Interface mutations in a nanobody designed against a bacterial glutaredoxin

The target is a bacterial glutaredoxin, a member of a family of small redox proteins. Its site comprises a β-strand, the loop leading into it, and neighboring helical surfaces, including the C-terminal end of the chain.

Target sequence: MADTVLALLDGVDEMLVAKGKNIQRYDLGRERPDDDELRGLMLGRSGKLRAPTIRQGNRLLVGYNQDLVAELL

Starting nanobody sequence: QLQLVESGGGLVQAGGSMRLSCAASGFSDIDVMGWHRQAPGKQRELVAKIESGNPFIDDSVKGRFTISRDNTKNTVYLQMNSLKVEDTAVYYCAAIDLEGRYAAPYWGQGTQVTVSS

All structures and binding outcomes here come from computation, not from experiment. Residues are numbered sequentially along each chain rather than by an antibody scheme. Each mutant is compared with the parent, the best design at that point, and its mutations are carried forward only where stated.

The first mutation changes glutamate 51 to methionine in the nanobody's CDR2, where the glutamate rests against target Val69. Predicted affinity is essentially unchanged. Met51 also reaches target Gln66 and Ala70, but nanobody Lys49 loses a hydrogen bond to the backbone of target Leu72, so gains and losses may cancel.

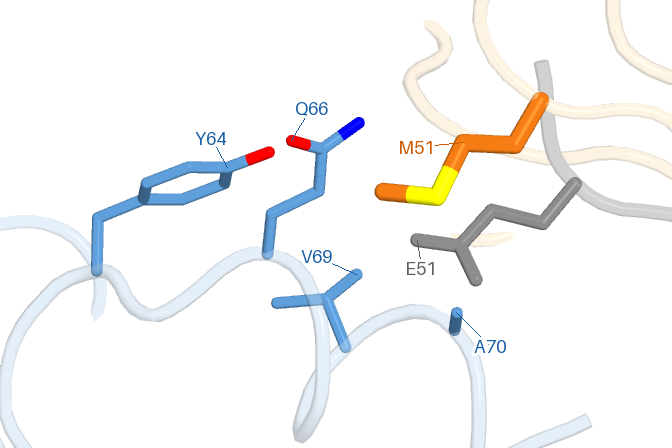
Glutamate 51 to methionine near target Tyr64, Gln66, Val69 and Ala70, with the old side chain gray, the new one orange and target residues blue. Throughout, dashed lines are the polar contacts of just the one model drawn; some don't hold up in repeat predictions, and the text doesn't count them.

Mutating alanine 94 to arginine replaces a small CDR3 residue that touches the target's terminal Leu73. This is predicted to diminish binding. No reliable complex emerges, possibly because a long, charged side chain cannot fit where a methyl group meets the leucine.

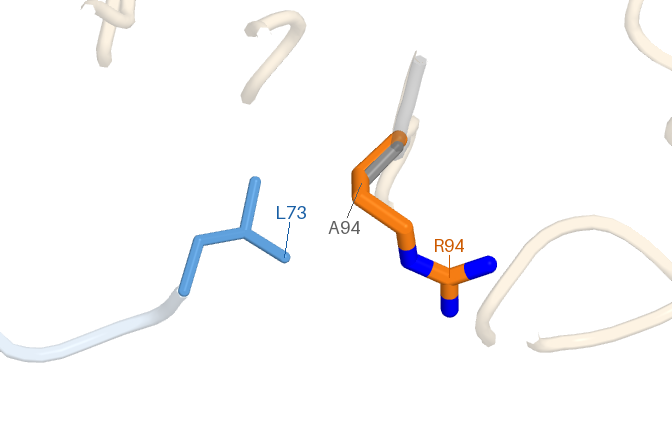
Alanine 94 to arginine, overlaid on the parent's pose beside target Leu73.

Further along CDR3, tyrosine 102 to isoleucine removes a ring that lies against target Leu8, Leu49, Thr53 and Arg55. The mutant is predicted to bind worse. Its placement is uncertain, but the shorter, branched isoleucine probably cannot span this patch.

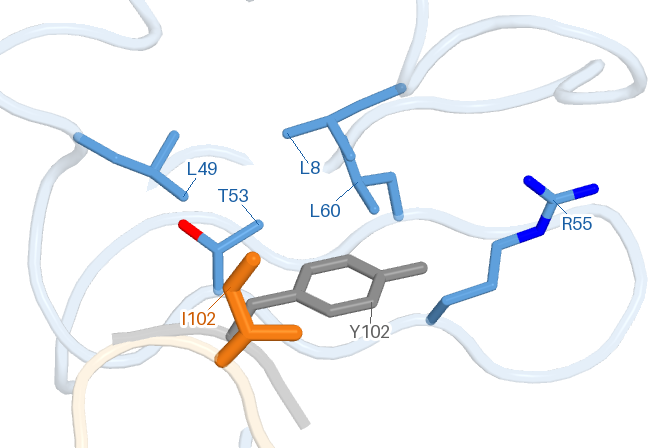
Tyrosine 102 to isoleucine, with target Leu8, Leu49, Thr53, Arg55 and Leu60.

Proline 105 to aspartate alters a CDR3 residue that contacts target Gln56 and Leu73. Predicted affinity is lower, and the binding mode is unresolved. A carboxylate likely suits the leucine poorly, and losing proline may also loosen the loop.

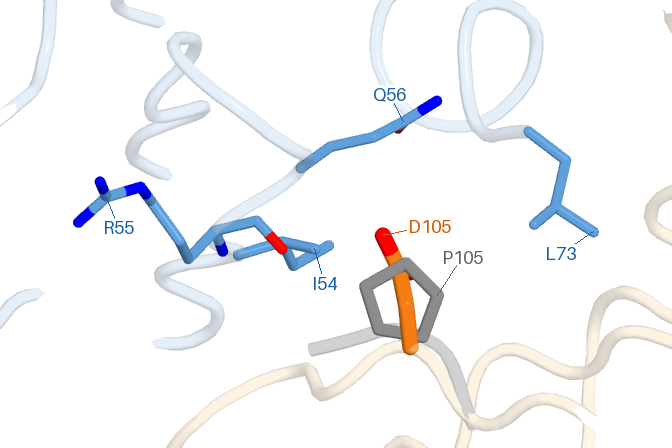
Proline 105 to aspartate, overlaid on the parent's pose near target Gln56 and Leu73.

Changing isoleucine 96 to methionine affects a CDR3 side chain set against target Leu72 and Leu73. The mutation is expected to reduce affinity. There is no dependable structure to inspect, but since both residues are hydrophobic, isoleucine's compact, branched shape may be what matters.

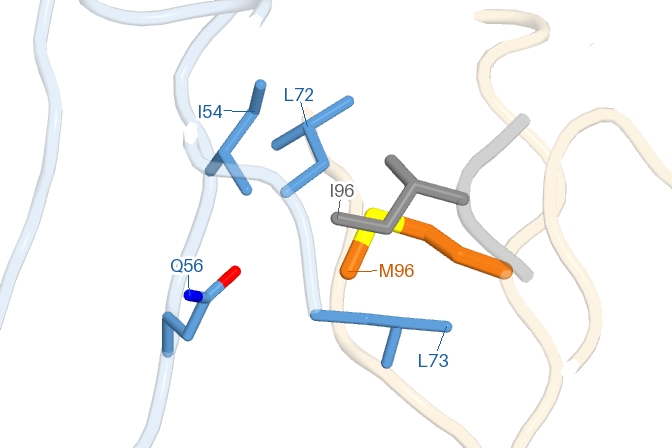
Isoleucine 96 to methionine, with target Ile54, Gln56, Leu72 and Leu73.

Glutamate 51 to phenylalanine returns to the CDR2 contact with target Val69. It is predicted to boost binding greatly, and this mutant becomes the parent. Phe51 touches target Tyr64 as well as Val69, while nanobody Lys49 gains contact with target Leu73. A rigid aromatic ring plausibly covers this largely nonpolar surface better than either a carboxylate or a flexible methionine.

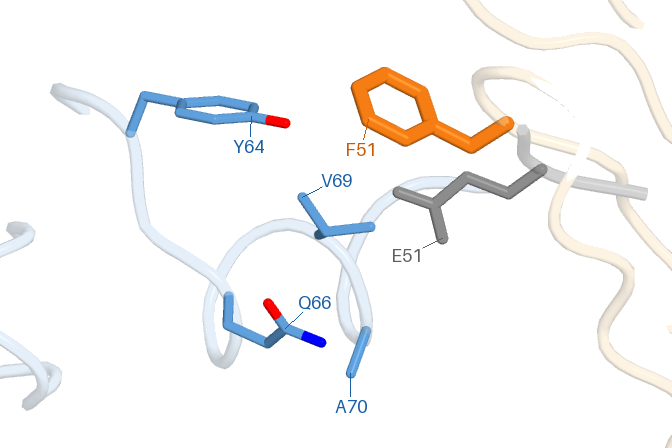
Glutamate 51 to phenylalanine, with target Tyr64, Gln66, Val69 and Ala70.

The next mutation is arginine 101 to valine in CDR3. The arginine touches target Ala51 and the like-charged Lys48, hydrogen-bonds to the backbone of target Leu49, and pairs its own backbone with that of target Thr53. Predicted affinity is lower with valine. Val101 keeps the backbone pairing and touches target Leu49 and Ala51, but the Leu49 hydrogen bond disappears, as does the contact of Phe51 with target Tyr64. These losses may outweigh any relief of charge repulsion.

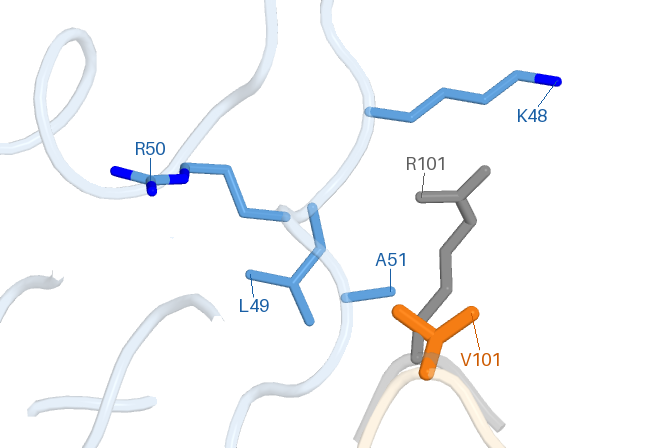
Arginine 101 to valine, with target Lys48, Leu49, Arg50 and Ala51.

Arginine 101 to tyrosine puts a ring where the arginine meets that same target loop. This mutant is predicted to bind much worse. Tyr101 retains only the Ala51 contact and the Thr53 backbone bond, and nanobody Lys49 and Phe51 lose touch with target Leu73 and Tyr64, respectively. Bulk apparently cannot replace arginine's reach and hydrogen bonding.

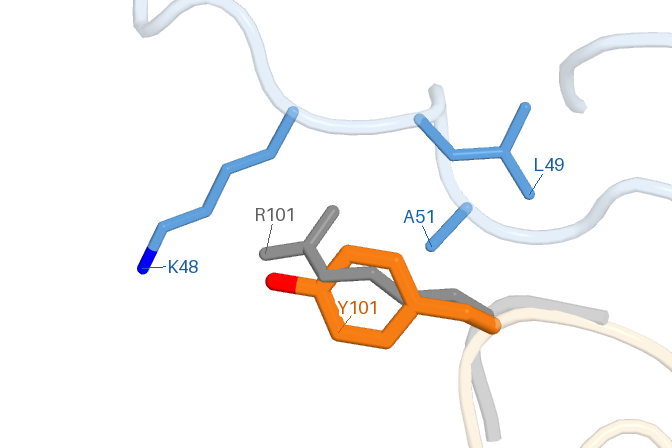
Arginine 101 to tyrosine, with target Lys48, Leu49 and Ala51.

A double mutant combines valine 32 to tryptophan, at a CDR1 contact with target Leu73, and arginine 101 to isoleucine, at the target loop. Together they are expected to reduce affinity sharply, and the nanobody cannot be placed with confidence. Crowding by tryptophan and loss of the arginine's hydrogen bond are both plausible causes, but they cannot be separated.

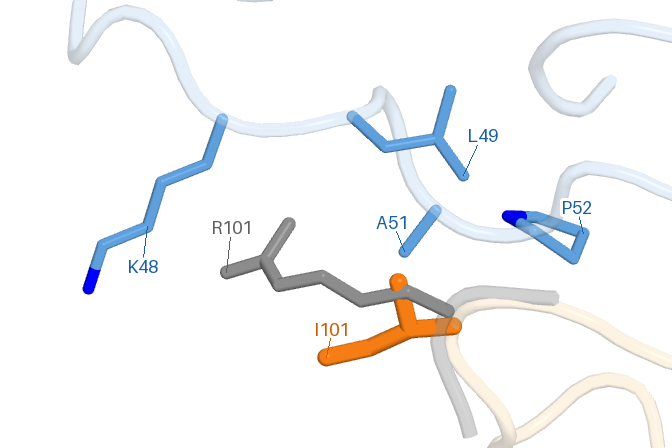
Arginine 101 to isoleucine, with target Lys48, Leu49, Ala51 and Pro52.

Arginine 101 to leucine, made alone, again replaces the side chain that meets target Lys48, Leu49 and Ala51. Predicted affinity is far lower, with no well-defined complex. Leucine's side chain cannot donate a hydrogen bond, which may contribute, though why it fares worse than valine is unclear.

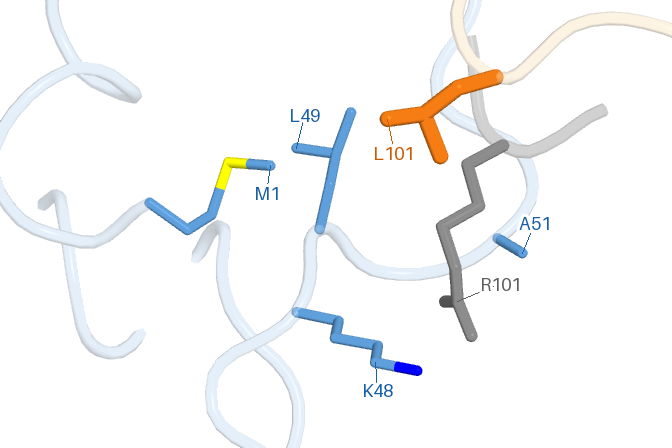
Arginine 101 to leucine, overlaid on the parent's pose near target Lys48, Leu49 and Ala51.

In the nanobody's CDR2, lysine 49 to glycine deletes a side chain that touches target Leu73 and hydrogen-bonds to the backbone of target Val69, Ala70 and Leu72. This is predicted to diminish binding severely and leaves the docking uncertain. The end of a helix exposes carbonyl oxygens, and the lysine's positive amine probably anchors the nanobody by capping them.

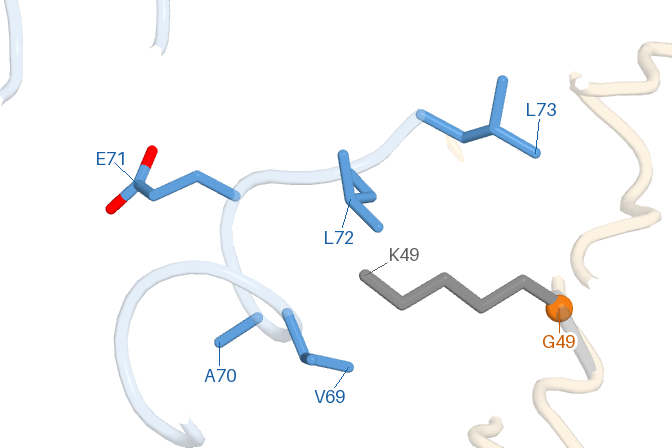
Lysine 49 to glycine, overlaid on the parent's pose beside target Val69 through Leu73.

Another mutant pairs arginine 101 to leucine with alanine 103 to glutamate. In the parent, Arg101 meets the target loop and Ala103 forms backbone hydrogen bonds with target Thr53 and Arg55. Predicted affinity stays about level, and the parent is retained. The nanobody shifts, so that Leu101 lies against target Leu8, Leu49 and Thr53, while Glu103 touches target Arg55 and Gln56 and bonds to the Gly57 backbone. Nanobody Asp31 takes over from Phe51 at target Tyr64 and Val69. Glu103 thus seems to offset the cost of Leu101, perhaps by supporting a different binding arrangement.

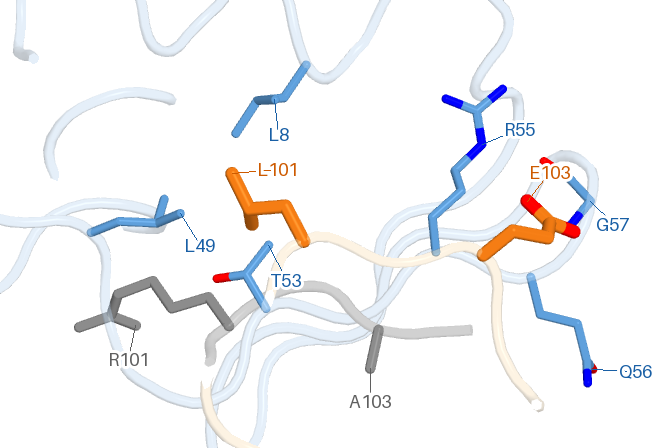
Arginine 101 to leucine and alanine 103 to glutamate, with the parent overlaid on the new pose near target Leu49, Thr53, Arg55 and Gln56.

Tyrosine 102 to isoleucine is now made in the Phe51 parent, where the ring still contacts target Leu8, Leu49, Thr53 and Arg55. The mutant is predicted to bind far worse and again lacks a trustworthy structure. Phe51 does not appear to make the tyrosine's broad contact dispensable.

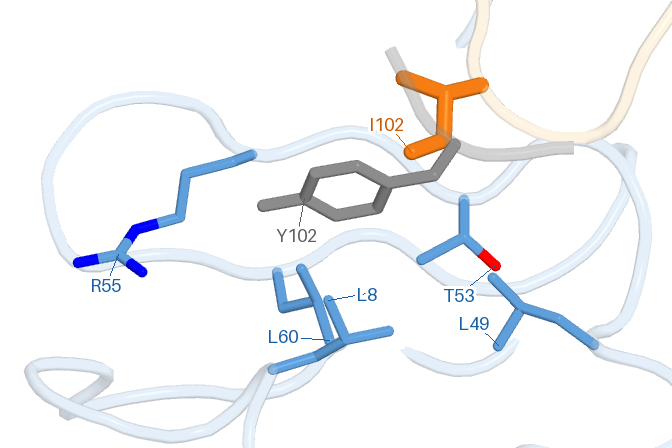
Tyrosine 102 to isoleucine, with target Leu8, Leu49, Thr53, Arg55 and Leu60.

Combining arginine 101 to serine with tyrosine 102 to isoleucine shortens adjacent side chains that cover the target's loop and strand. Predicted affinity is much lower, and no clear orientation is found. The tyrosine mutation is very costly even alone, so serine's share is unknown.

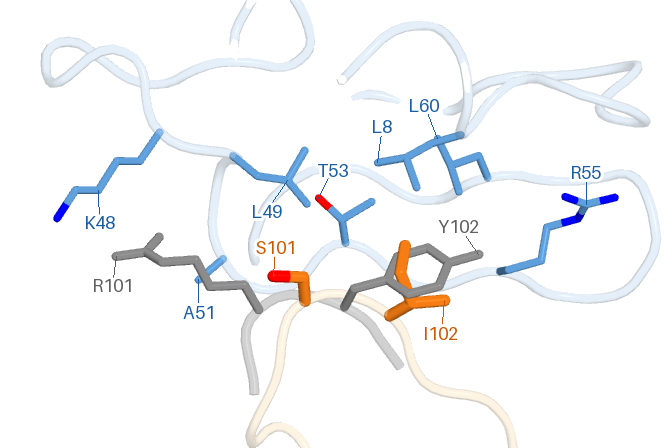
Arginine 101 to serine and tyrosine 102 to isoleucine, with target Leu8, Lys48, Leu49, Thr53 and Arg55.

Arginine 101 to threonine, at the target loop, is next joined by alanine 104 to asparagine, at a CDR3 position that only grazes target Arg55. The pair is expected to reduce affinity greatly and yields no convincing complex. Loss of the arginine's contacts could explain this, although Asn104 may also contribute.

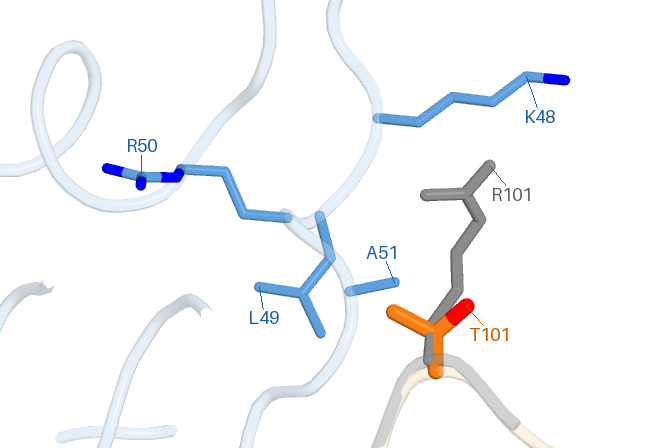
Arginine 101 to threonine, with target Lys48, Leu49, Arg50 and Ala51.

Aspartate 31 to alanine is combined with alanine 104 to phenylalanine. Asp31, in CDR1, has no consistent partner on the target, and Ala104 lies at the fringe of target Arg55. This mutant is predicted to bind better, and both mutations are carried forward. Ala31 and Phe104 only brush target Val69 and Arg55, respectively. Nanobody Lys49 gains a hydrogen bond to the backbone of target Glu71, and Phe51 trades target Tyr64 for Gln66 and Ala70. The benefit may come indirectly from better seating on the helix, and neither mutation can be credited alone.

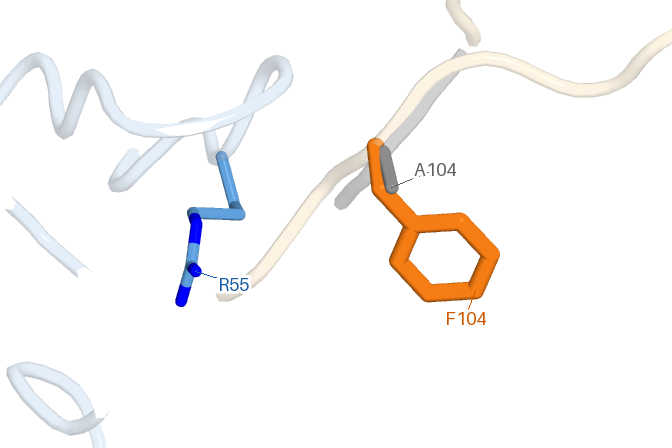
Alanine 104 to phenylalanine, with target Arg55.

Methionine 33 to valine changes a CDR1 residue in marginal contact with target Leu73. It is expected to enhance affinity, and the mutant becomes the parent. Val33 is equally peripheral, and nanobody Leu46 loses its contact with Leu73, so the contacts do not explain the gain.

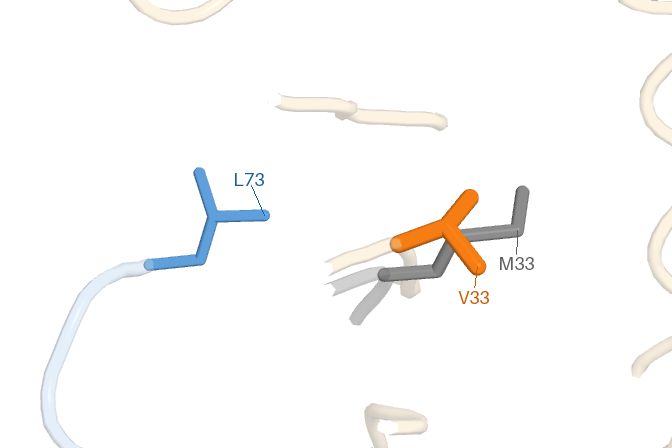
Methionine 33 to valine, with target Leu73.

Proline 105 to tyrosine revisits the CDR3 contact with target Gln56 and Leu73. Predicted affinity is far lower, and the geometry of the complex is unsettled. Taken with the aspartate mutant, this suggests that the position depends on proline's compact ring or constrained backbone.

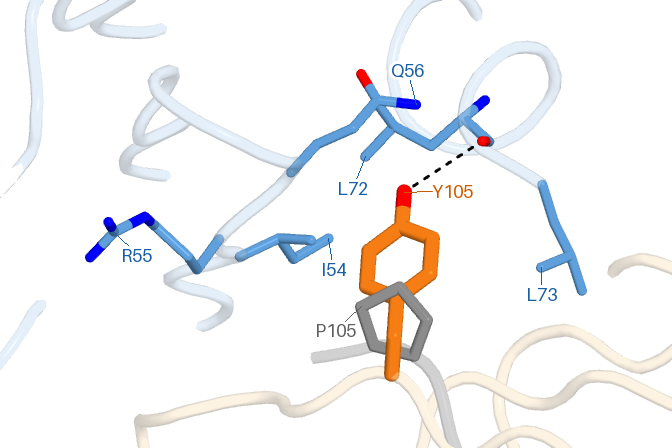
Proline 105 to tyrosine, with target Ile54, Arg55, Gln56, Leu72 and Leu73.

The best design overall carries aspartate 31 to alanine, methionine 33 to valine, glutamate 51 to phenylalanine and alanine 104 to phenylalanine. Its predicted affinity is far higher than that of the starting nanobody, and its interface is modelled with confidence.

Final nanobody sequence: QLQLVESGGGLVQAGGSMRLSCAASGFSDIAVVGWHRQAPGKQRELVAKIFSGNPFIDDSVKGRFTISRDNTKNTVYLQMNSLKVEDTAVYYCAAIDLEGRYAFPYWGQGTQVTVSS

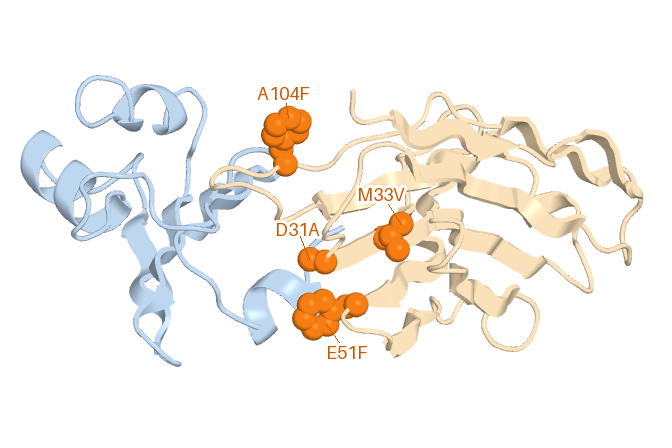
The final complex, with the target pale blue, the nanobody pale orange and side chains that differ from the start as orange spheres.

The predictions favor a binder that holds both the target's C-terminal helix and its strand. At the helix, they favor an aromatic residue at binder position 51 against target Val69, and a lysine at position 49 to bond with backbone carbonyls. Compact nonpolar residues, the binder's Val32, Ala94, Ile96 and Pro105, surround target Leu73. Along the strand, CDR3 pairs its backbone with target Thr53 and Arg55, while binder Arg101 reaches the preceding loop and Tyr102 covers target Leu8 and Leu49. At the margins, binder Val33 and the combination of Ala31 with Phe104 are favored for less clear reasons. The predictions disfavor longer, bulkier or charged replacements for the compact residues around target Leu73, removal of binder Lys49 or Tyr102, and replacement of Arg101 without a compensating mutation.